User: The target is an ANTAR domain-containing protein from Candidatus Scatomorpha, and the binder is a nanobody, with residues counted straight along each chain.
Target sequence: MLVEEIRLVNRAKLILIKMRGMSEGEAHRFIVRSAMDRCVRKRAVAQEIIDYHEKYEEKRGSTRNAEGNSHRP
Starting nanobody, the first reference: QVQLQESGGGLVQTGGSLRLSCKASGRTGSISATAWSRQAPGKQREFVASILRLFGDTYYSGSVKGRFTVSRDNAKETVYLQMNDLKPEDSAVYYCAASTNVDDPVDISSYEYWGRGTQVTVSS

The predicted pose of the binder on its target:
């Protein structure tokens, strides 16, 4: 369980760093602050970040072009 | 264990504006996405707008894009739908929905918690 939580949090940090342009410190603070504010565990926030990335960011074809991924209803 | 309560519905003239609120209670920290849908008499419930919690991404149906704005106030655990330039075809019961693990933010079947709805009526 602890190893799995660490693995999830580290994977979420890498996503935040590489895909959202955060520093390592910013990624850490984002996860900790989100967990604290929402009263959930860090692993829950980490899993949500991973799921978001898999569902939305990779599907968008690399770059955040503004060509309207949300343009069509 | 999430409860949702909509408010702000009413009667408004064509071209007018309303702001709907969706207040969440219970285990609100587990909510990852909130959506608005609507149902007019004799029609199926349809997606209107949604907002994801992590980064605030928003999605709109084509019929409301540019006129409606969804937003979230984290401190109040409240999601708003600002509806501008209202038309008679916007008349419906508006429902708030939430998910703890949304698959597709524009697919209303992805949402497991639902409010009771609030009536919006737009007169000519």
């Amino acid at each position: 369980m602890l190893v799995e939580e660490i693995r999830l949090v580290n994977r979420a940090k890498l996503i935040l760093i590489k895909m959202r342009g955060m520093s390592e410190g910013e990624a850490h603070r984002f996860i900790v602050r989100s967990a604290m504010d929402r009263c959930v565990r860090k692993r829950a926030v980490a899993q949500e970040i991973i799921d978001y990335h898999e569902k939305y960011e990779e599907k968008r074809g690399s770059t955040r072009n503004a060509e309207g991924n949300s343009h069509r209803p | 264990q999430v409860q949702l309560q909509e408010s702000g519905g009413g009667l408004v003239q064509t071209g007018g504006s309303l702001r709907l609120s969706c207040k969440a209670s219970g285990r609100t920290g587990s909510i990852s996405a909130t959506a608005w849908s609507r149902q007019a008499p004799g029609k199926q419930r349809e997606f209107v707008a949604s907002i994801l919690r992590l980064f605030g991404d928003t999605y709109y149906s084509g019929s409301v894009k540019g006129r409606f704005t969804v937003s979230r106030d984290n401190a109040k655990e409240t999601v708003y739908l600002q509806m501008n330039d209202l038309k008679p075809e916007d008349s419906a019961v508006y429902y708030c929905a939430a998910s703890t693990n949304v698959d597709d933010p524009v697919d209303i079947s992805s949402y497991e918690y639902w409010g009771r709805g609030t009536q919006v009526t737009v007169s000519s």
Structures and outcomes here are all computed, inferred from how a structure prediction model scores the interface, and none is measured. The first variant carries two CDR2 mutations, L54→H and F55→M. In the reference, L54 lies against target F30, E48 and I49, and F55 sits among target L16, R20, F30 and Y52. What happens?

Expert: The pair is predicted to diminish binding strongly, so the reference stays as it is. The model finds no reliable placement for either new side chain. A likely reason is that polar histidine and non-aromatic methionine suit this largely hydrophobic patch less well than leucine and phenylalanine.

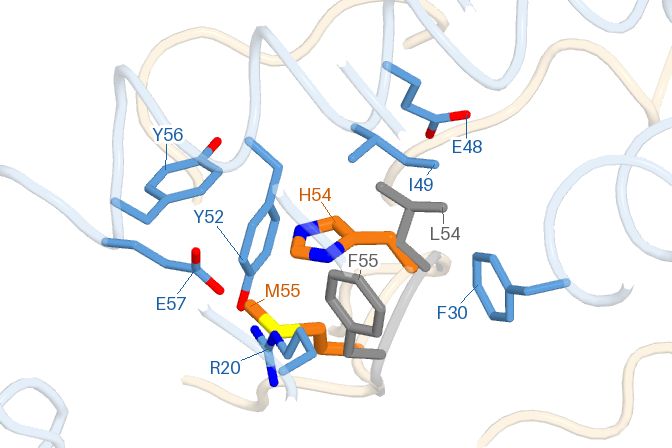
L54→H and F55→M laid onto the earlier pose, old side chains gray, new ones orange, and target residues including F30, I49 and Y52 blue. Only one of the repeated predictions is pictured each time, with dashes for its possible hydrogen bonds; some don't hold up in repeat predictions, and the text doesn't count them.

User: Now CDR1, with G29→S and S32→A together. The backbone of G29 hydrogen-bonds to target R38, and S32 rests against target E48. Does the variant hold up?

Expert: It is predicted to destabilize the complex by a wide margin, and the reference is kept. Neither new contact can be read with confidence. Alanine lacks serine's hydroxyl, which may matter beside the charged E48, but the two mutations can't be separated here.

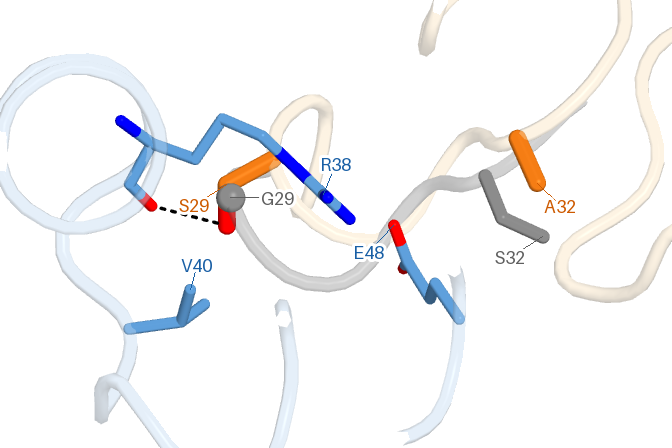
G29→S and S32→A near target R38, V40 and E48.

User: What about G29→Y with L54→V? That puts a large aromatic ring where the reference has only the glycine that bonds to R38 through its backbone, and trims the leucine lying against F30, E48 and I49.

Expert: This variant is predicted to diminish binding, plainly though less severely than the previous two, and it isn't adopted. The new contacts are uncertain. Valine is smaller than leucine and probably fills the space beside F30 and I49 less fully, while tyrosine adds bulk at position 29.

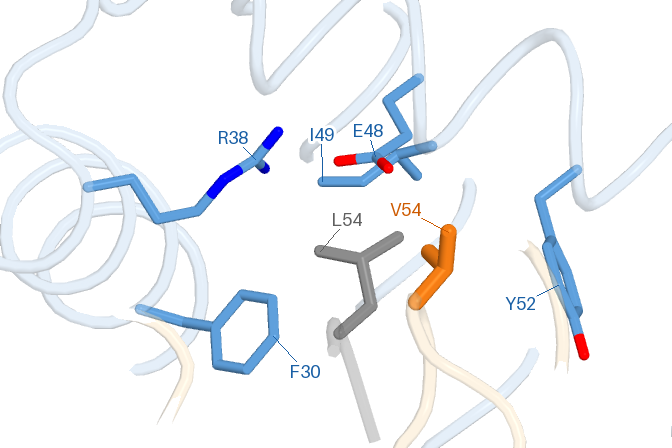
L54→V near target F30, R38, E48, I49 and Y52.

User: Moving to CDR3: D103→R and D104→G. D103 only grazes target K55 and Y56, and D104 has no lasting contact with the target. What does the model say?

Expert: The double mutation is predicted to boost binding, so both changes carry forward into the new reference. R103 now forms a salt bridge with target D51, a natural match of opposite charges and the likeliest reason for the gain. G104 still makes no lasting contact, and its share is unknown.

The binding pose also shifts. S32 gains a hydrogen bond to E48, and V102 now rests against D51 and Y52. In exchange, N101 and the backbone of V102 lose their hydrogen bonds to K55, and L52 moves off Y56.

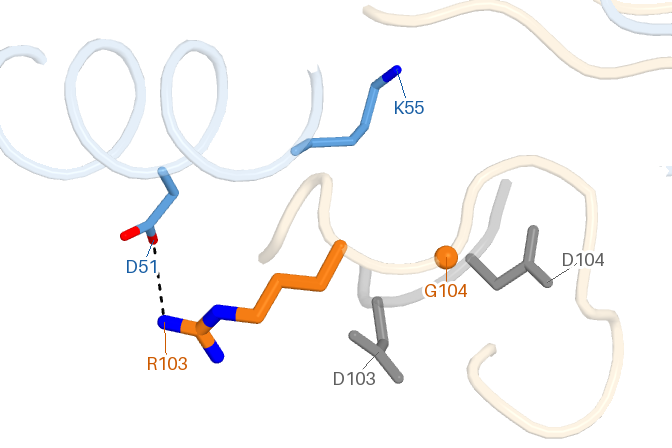
D103→R and D104→G near target D51 and K55.

User: On this new reference, try G29→N with R103→I. G29 still offers its backbone hydrogen bond to R38, and R103 holds the salt bridge with D51.

Expert: The complex is predicted to be strongly destabilized, and the reference stands. No dependable contacts emerge for N29 or I103. Isoleucine has no charge, so it can't keep the salt bridge with D51, which probably accounts for part of the loss.

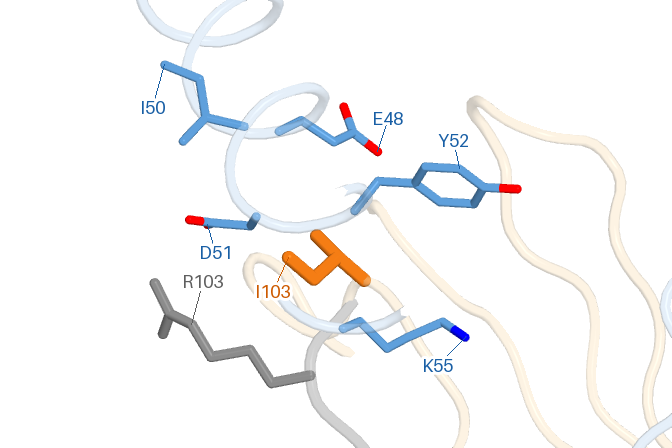
R103→I laid onto the earlier pose, near target D51, Y52 and K55.

User: Next, S30→I in CDR1 and V106→E in CDR3. S30 makes only slight contact with target R38 and V40, and V106 has no steady partner on the target.

Expert: Together they are predicted to stabilize the complex, and both join the reference. The contacts don't explain why: I30 touches R38 and V40 as lightly as the serine did, and E106 still has no steady partner. Which mutation helps, or whether both do, stays open.

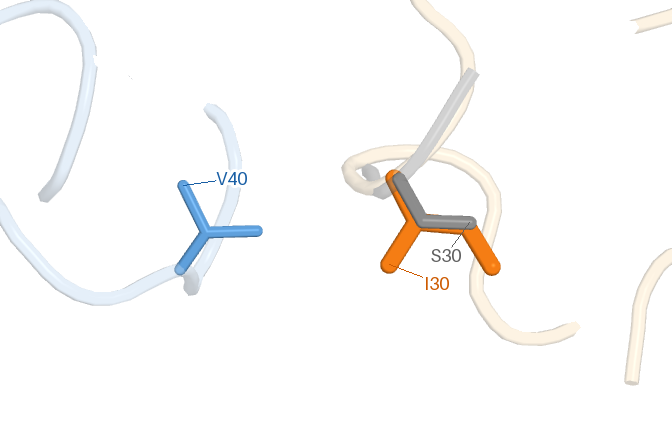
S30→I near target V40.

User: R53 sits against target R38, two positive charges close together, so R53→N would relieve that repulsion. It comes with V102→T, where V102 lies against target E48, D51 and Y52. Is that an improvement?

Expert: No, the pair is predicted to diminish binding greatly, and the reference is unchanged. N53 makes only light contact with R38 and E48. The side chain of T102 hydrogen-bonds to the backbone of Y52, but the valine's contacts with E48 and D51 are gone. Asparagine and threonine are both smaller or more polar than what they replace, so lost side-chain contact may outweigh any relief of charge.

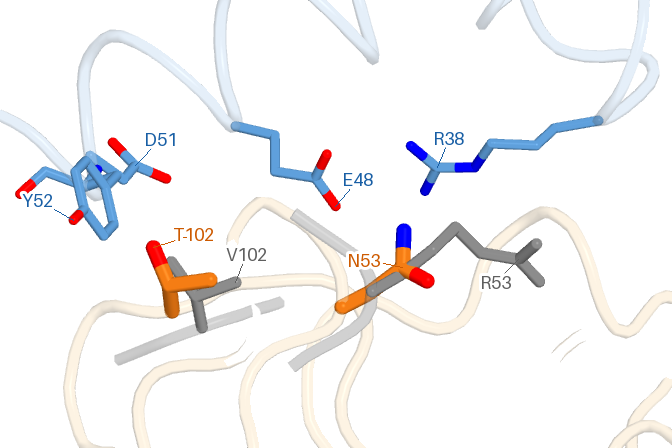
R53→N and V102→T near target R38, E48, D51 and Y52.

User: Then R53→N with I30→G instead? I30 has its slight contact with R38 and V40, and R53 its close approach to R38.

Expert: This variant too is predicted to destabilize the complex by a large margin, and it is dropped. Neither residue can be placed with confidence. Glycine removes the whole isoleucine side chain, and asparagine is shorter than arginine, so less reach toward the target is a plausible cause.

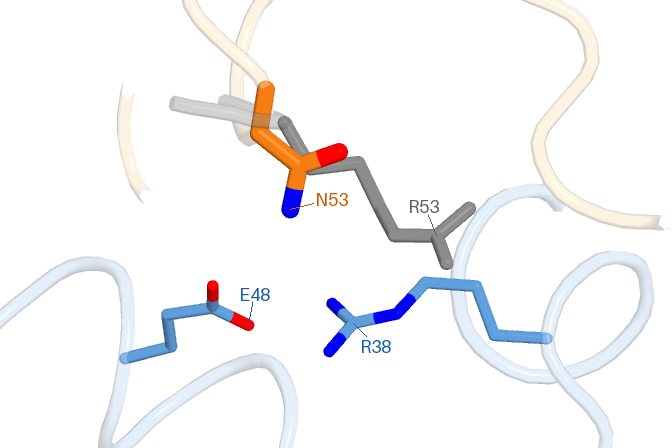
R53→N near target R38 and E48.

User: How about G29→R with R103→G? In the reference, R103 pairs with D51 and its backbone also hydrogen-bonds to K55, while the backbone of G29 bonds to R38.

Expert: Binding is predicted to fall sharply, so the reference remains. The new contacts are unclear. Glycine has no side chain to pair with D51, and arginine at 29 brings a positive charge toward the positive R38. Either could contribute.

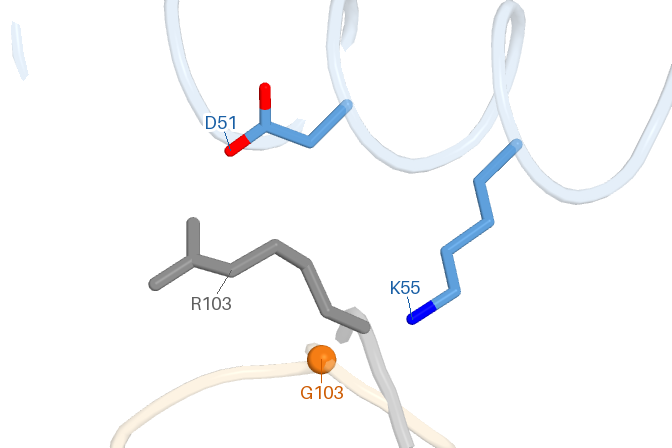
R103→G near target D51 and K55.

User: Back in CDR2, R53→I and F55→Y. R53 lies against R38, and F55 is surrounded by L16, R20, F30 and Y52. Tyrosine keeps the aromatic ring. Is that enough?

Expert: Apparently not in this pairing, which is predicted to diminish binding strongly, and the reference holds. The model doesn't settle on contacts for either residue. Tyrosine's added hydroxyl may fit poorly in the greasy surroundings of L16 and F30, though R53→I could be equally to blame.

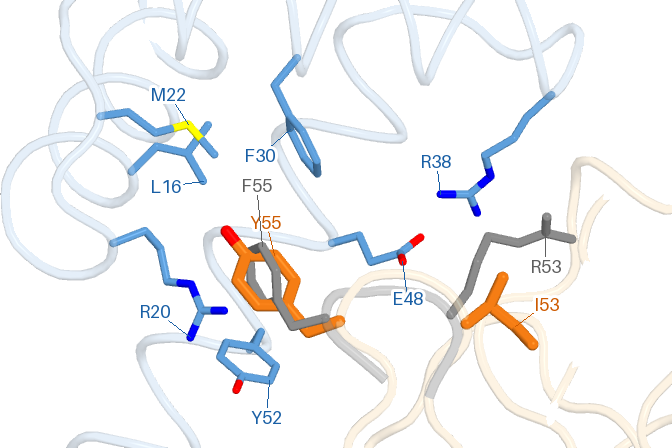
R53→I and F55→Y laid onto the earlier pose, near target L16, R20, F30, R38 and Y52.

User: Consider G29→M with R103→Y. G29 gives its backbone bond to R38, and R103 its salt bridge with D51 and backbone bond to K55. Tyrosine could still hydrogen-bond.

Expert: It does, yet the variant is predicted to destabilize the complex heavily and isn't kept. Y103 hydrogen-bonds to D51 and rests against D51 and K55, and M29 preserves the backbone bond to R38. The pose shifts: D57 gains a salt bridge with target R20 but nears the like-charged E57, Y59 hydrogen-bonds to Y52, and L54 leaves Y52. Losing the charge pairing with D51 is a likely cost, since tyrosine is neutral.

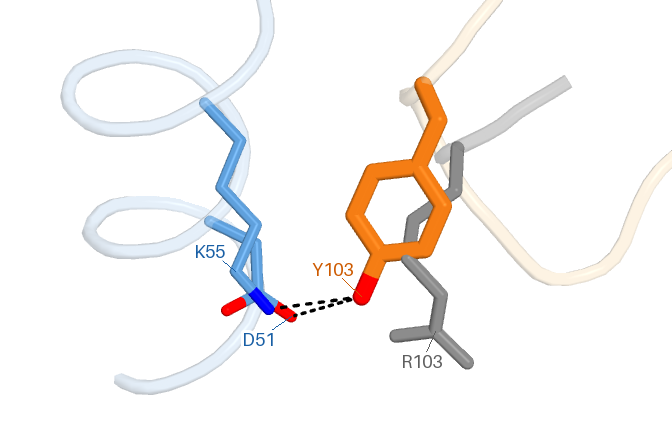
R103→Y near target D51 and K55.

User: What if position 53 turns negative, R53→D, opposite in charge to the nearby R38, while R103→T changes the residue that pairs with D51?

Expert: The prediction is a large loss of binding, and the reference is retained. No trustworthy contacts appear for D53 or T103. Threonine is uncharged and can't replace the salt bridge with D51, which may hide whatever D53 does near R38.

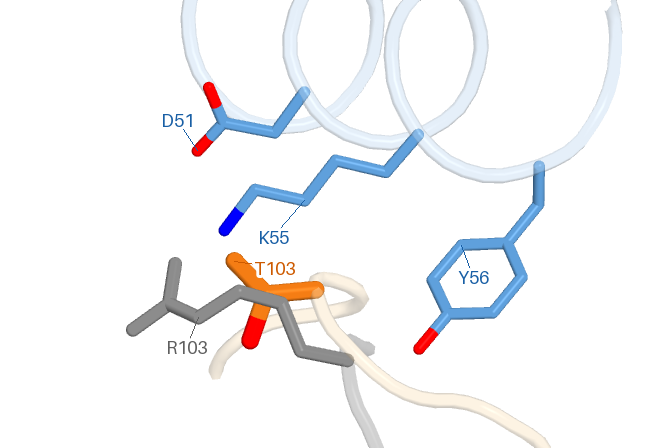
R103→T near target D51, K55 and Y56.

User: And G29→S with R103→E? This reverses the charge facing D51 and adds a small side chain where G29 bonds to R38 through its backbone.

Expert: The complex is predicted to be far less stable, so nothing carries forward. The contacts are again unresolved. Glutamate and D51 are both negative, so repulsion probably replaces attraction, although G29→S may add to the damage.

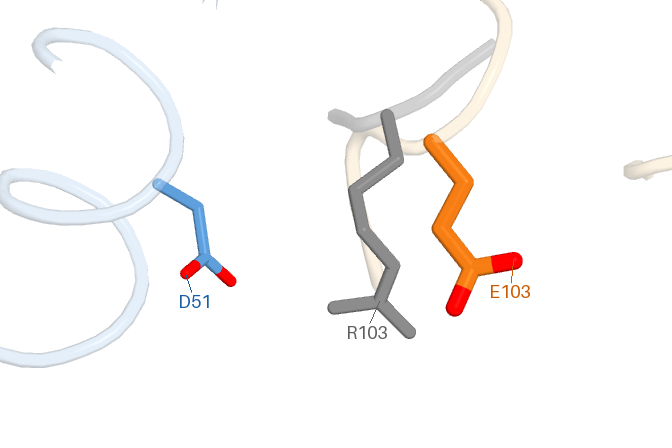
R103→E laid onto the earlier pose, near target D51.

User: Now two conservative changes, L54→V and F55→Y. L54 touches F30, E48, I49 and, in this reference, Y52 as well. F55 keeps its place among L16, R20, F30 and Y52.

Expert: Mild as they look, they are predicted to diminish binding strongly, and the reference stays. V54 keeps E48 and Y52 but loses F30 and I49. Y55 keeps L16, R20 and Y52 but also loses F30. The pose shifts, and Y59 gains a hydrogen bond to Y52. Reduced hydrophobic contact, chiefly with F30, is the probable reason.

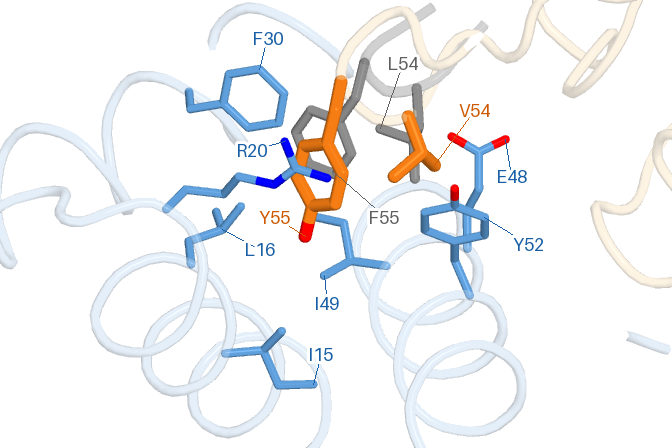
L54→V and F55→Y near target L16, R20, F30, E48, I49 and Y52.

User: Try I30→R with R53→N, then. I30 only brushes R38 and V40, and R53 lies against R38.

Expert: That is predicted to destabilize the complex markedly, and it is set aside. Neither new side chain has a clear position. Arginine at 30 places a positive charge near R38, which may repel it, but the share of each mutation can't be told.

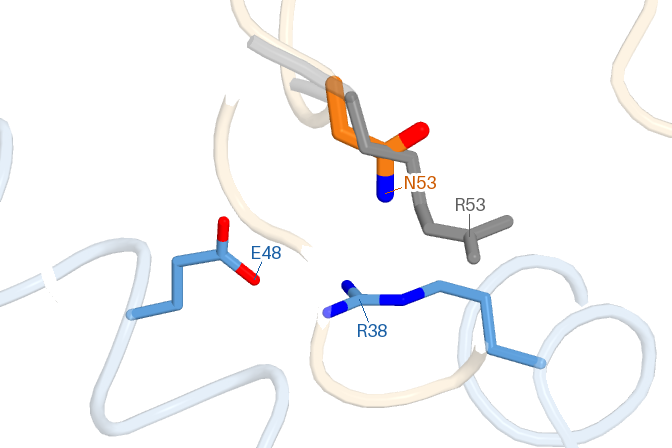
R53→N near target R38 and E48.

User: Next come I31→N and D57→G. The backbone of I31 hydrogen-bonds to R38, and D57 both hydrogen-bonds to Y52 and rests against it.

Expert: Binding is predicted to drop steeply, leaving the reference in place. N31 only skims R38, without the backbone bond, and G57 has no lasting contact. The pose shifts as well: R103 settles against D51, and L54 loses Y52. Glycine has no side chain to reach Y52, so that lost contact likely matters.

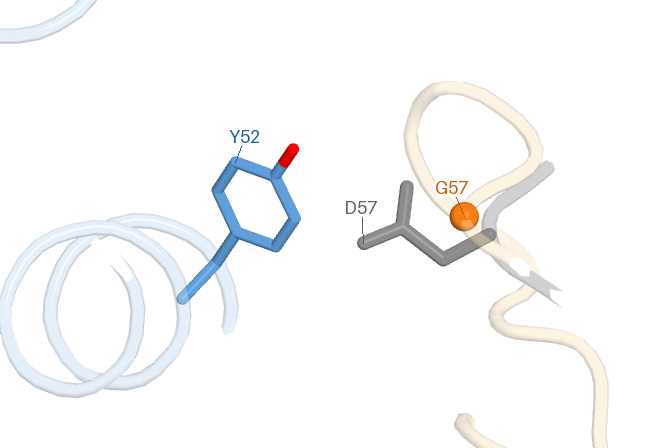
D57→G near target Y52.

User: R103→K keeps the positive charge, and L54→F enlarges a hydrophobic side chain. R103 pairs with D51 and bonds to K55 through its backbone, and L54 touches F30, E48, I49 and Y52. What does the model make of them?

Expert: It predicts a strong loss of binding, so neither is adopted. F54 reaches F30, S34, V45, E48 and I49 but gives up Y52. K103 lies against D51 without a salt bridge, and its backbone bond to K55 is gone. The pose shifts, perhaps because phenylalanine is bulkier than leucine.

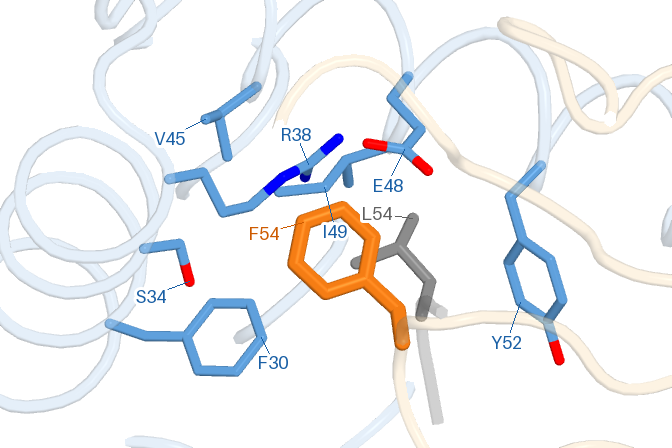
L54→F near target F30, S34, V45, E48, I49 and Y52.

User: And G29→H with S32→Y? S32 hydrogen-bonds to E48 and rests against it, and tyrosine also carries a hydroxyl. G29 keeps its backbone bond to R38.

Expert: The variant is predicted to be much less stable than the reference, which therefore stands. The model gives no firm contacts for H29 or Y32. Both new side chains are far larger than those they replace, so crowding is a reasonable guess.

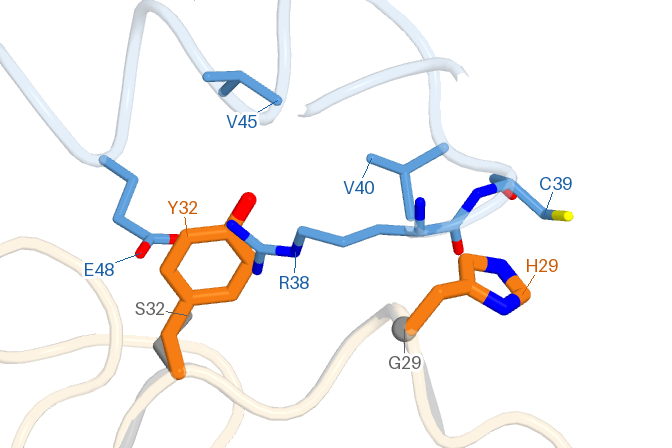
G29→H and S32→Y laid onto the earlier pose, near target R38, V40, V45 and E48.

User: Which design is the overall best, and what does this target want from a binder?

Expert: The best is the reference with S30→I, D103→R, D104→G and V106→E, predicted to bind far better than the start, with moderate confidence in its interface. Whether it really binds is unknown.
Final nanobody: QVQLQESGGGLVQTGGSLRLSCKASGRTGIISATAWSRQAPGKQREFVASILRLFGDTYYSGSVKGRFTVSRDNAKETVYLQMNDLKPEDSAVYYCAASTNVRGPEDISSYEYWGRGTQVTVSS

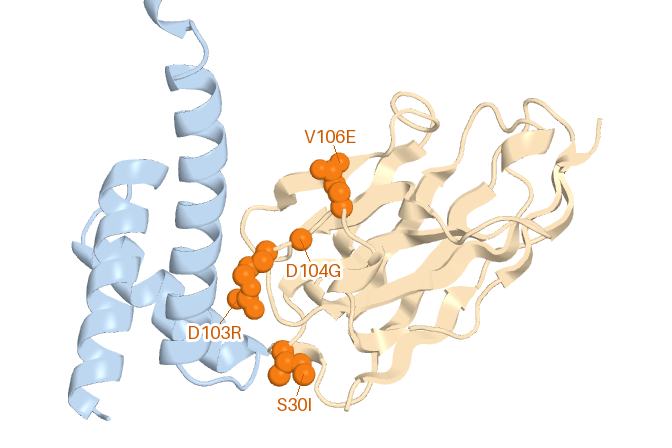
The whole final complex, target pale blue and binder pale orange, with the side chains that differ from the start as orange spheres.

The predictions favor a hydrophobic centre in CDR2. Position 55 wants phenylalanine, set among L16, R20, F30 and Y52; methionine and tyrosine both come with losses. Position 54 wants leucine, since histidine, valine and phenylalanine all fare worse. D57 is best left as an acid that can hydrogen-bond to Y52.

In CDR3, position 103 wants arginine facing D51. Neutral, negative and even lysine replacements appear only in losing variants, so contact with D51 alone doesn't seem to suffice. V102 is best kept against E48, D51 and Y52.

In CDR1, keep glycine at 29, a small serine at 32 beside E48, and isoleucine at 31. Isoleucine at 30 is favored too, though its contacts don't show why. R53 is a caution against simple charge arguments: it sits near the like-charged R38, yet asparagine, isoleucine and aspartate there all accompany losses.

These lessons keep their doubt, because every variant changes two positions at once and no mutation is tested alone. What to avoid, then, is bulk at 29 or 32, polar or undersized side chains at 54 and 55, and anything that gives up the arginine's pairing with D51.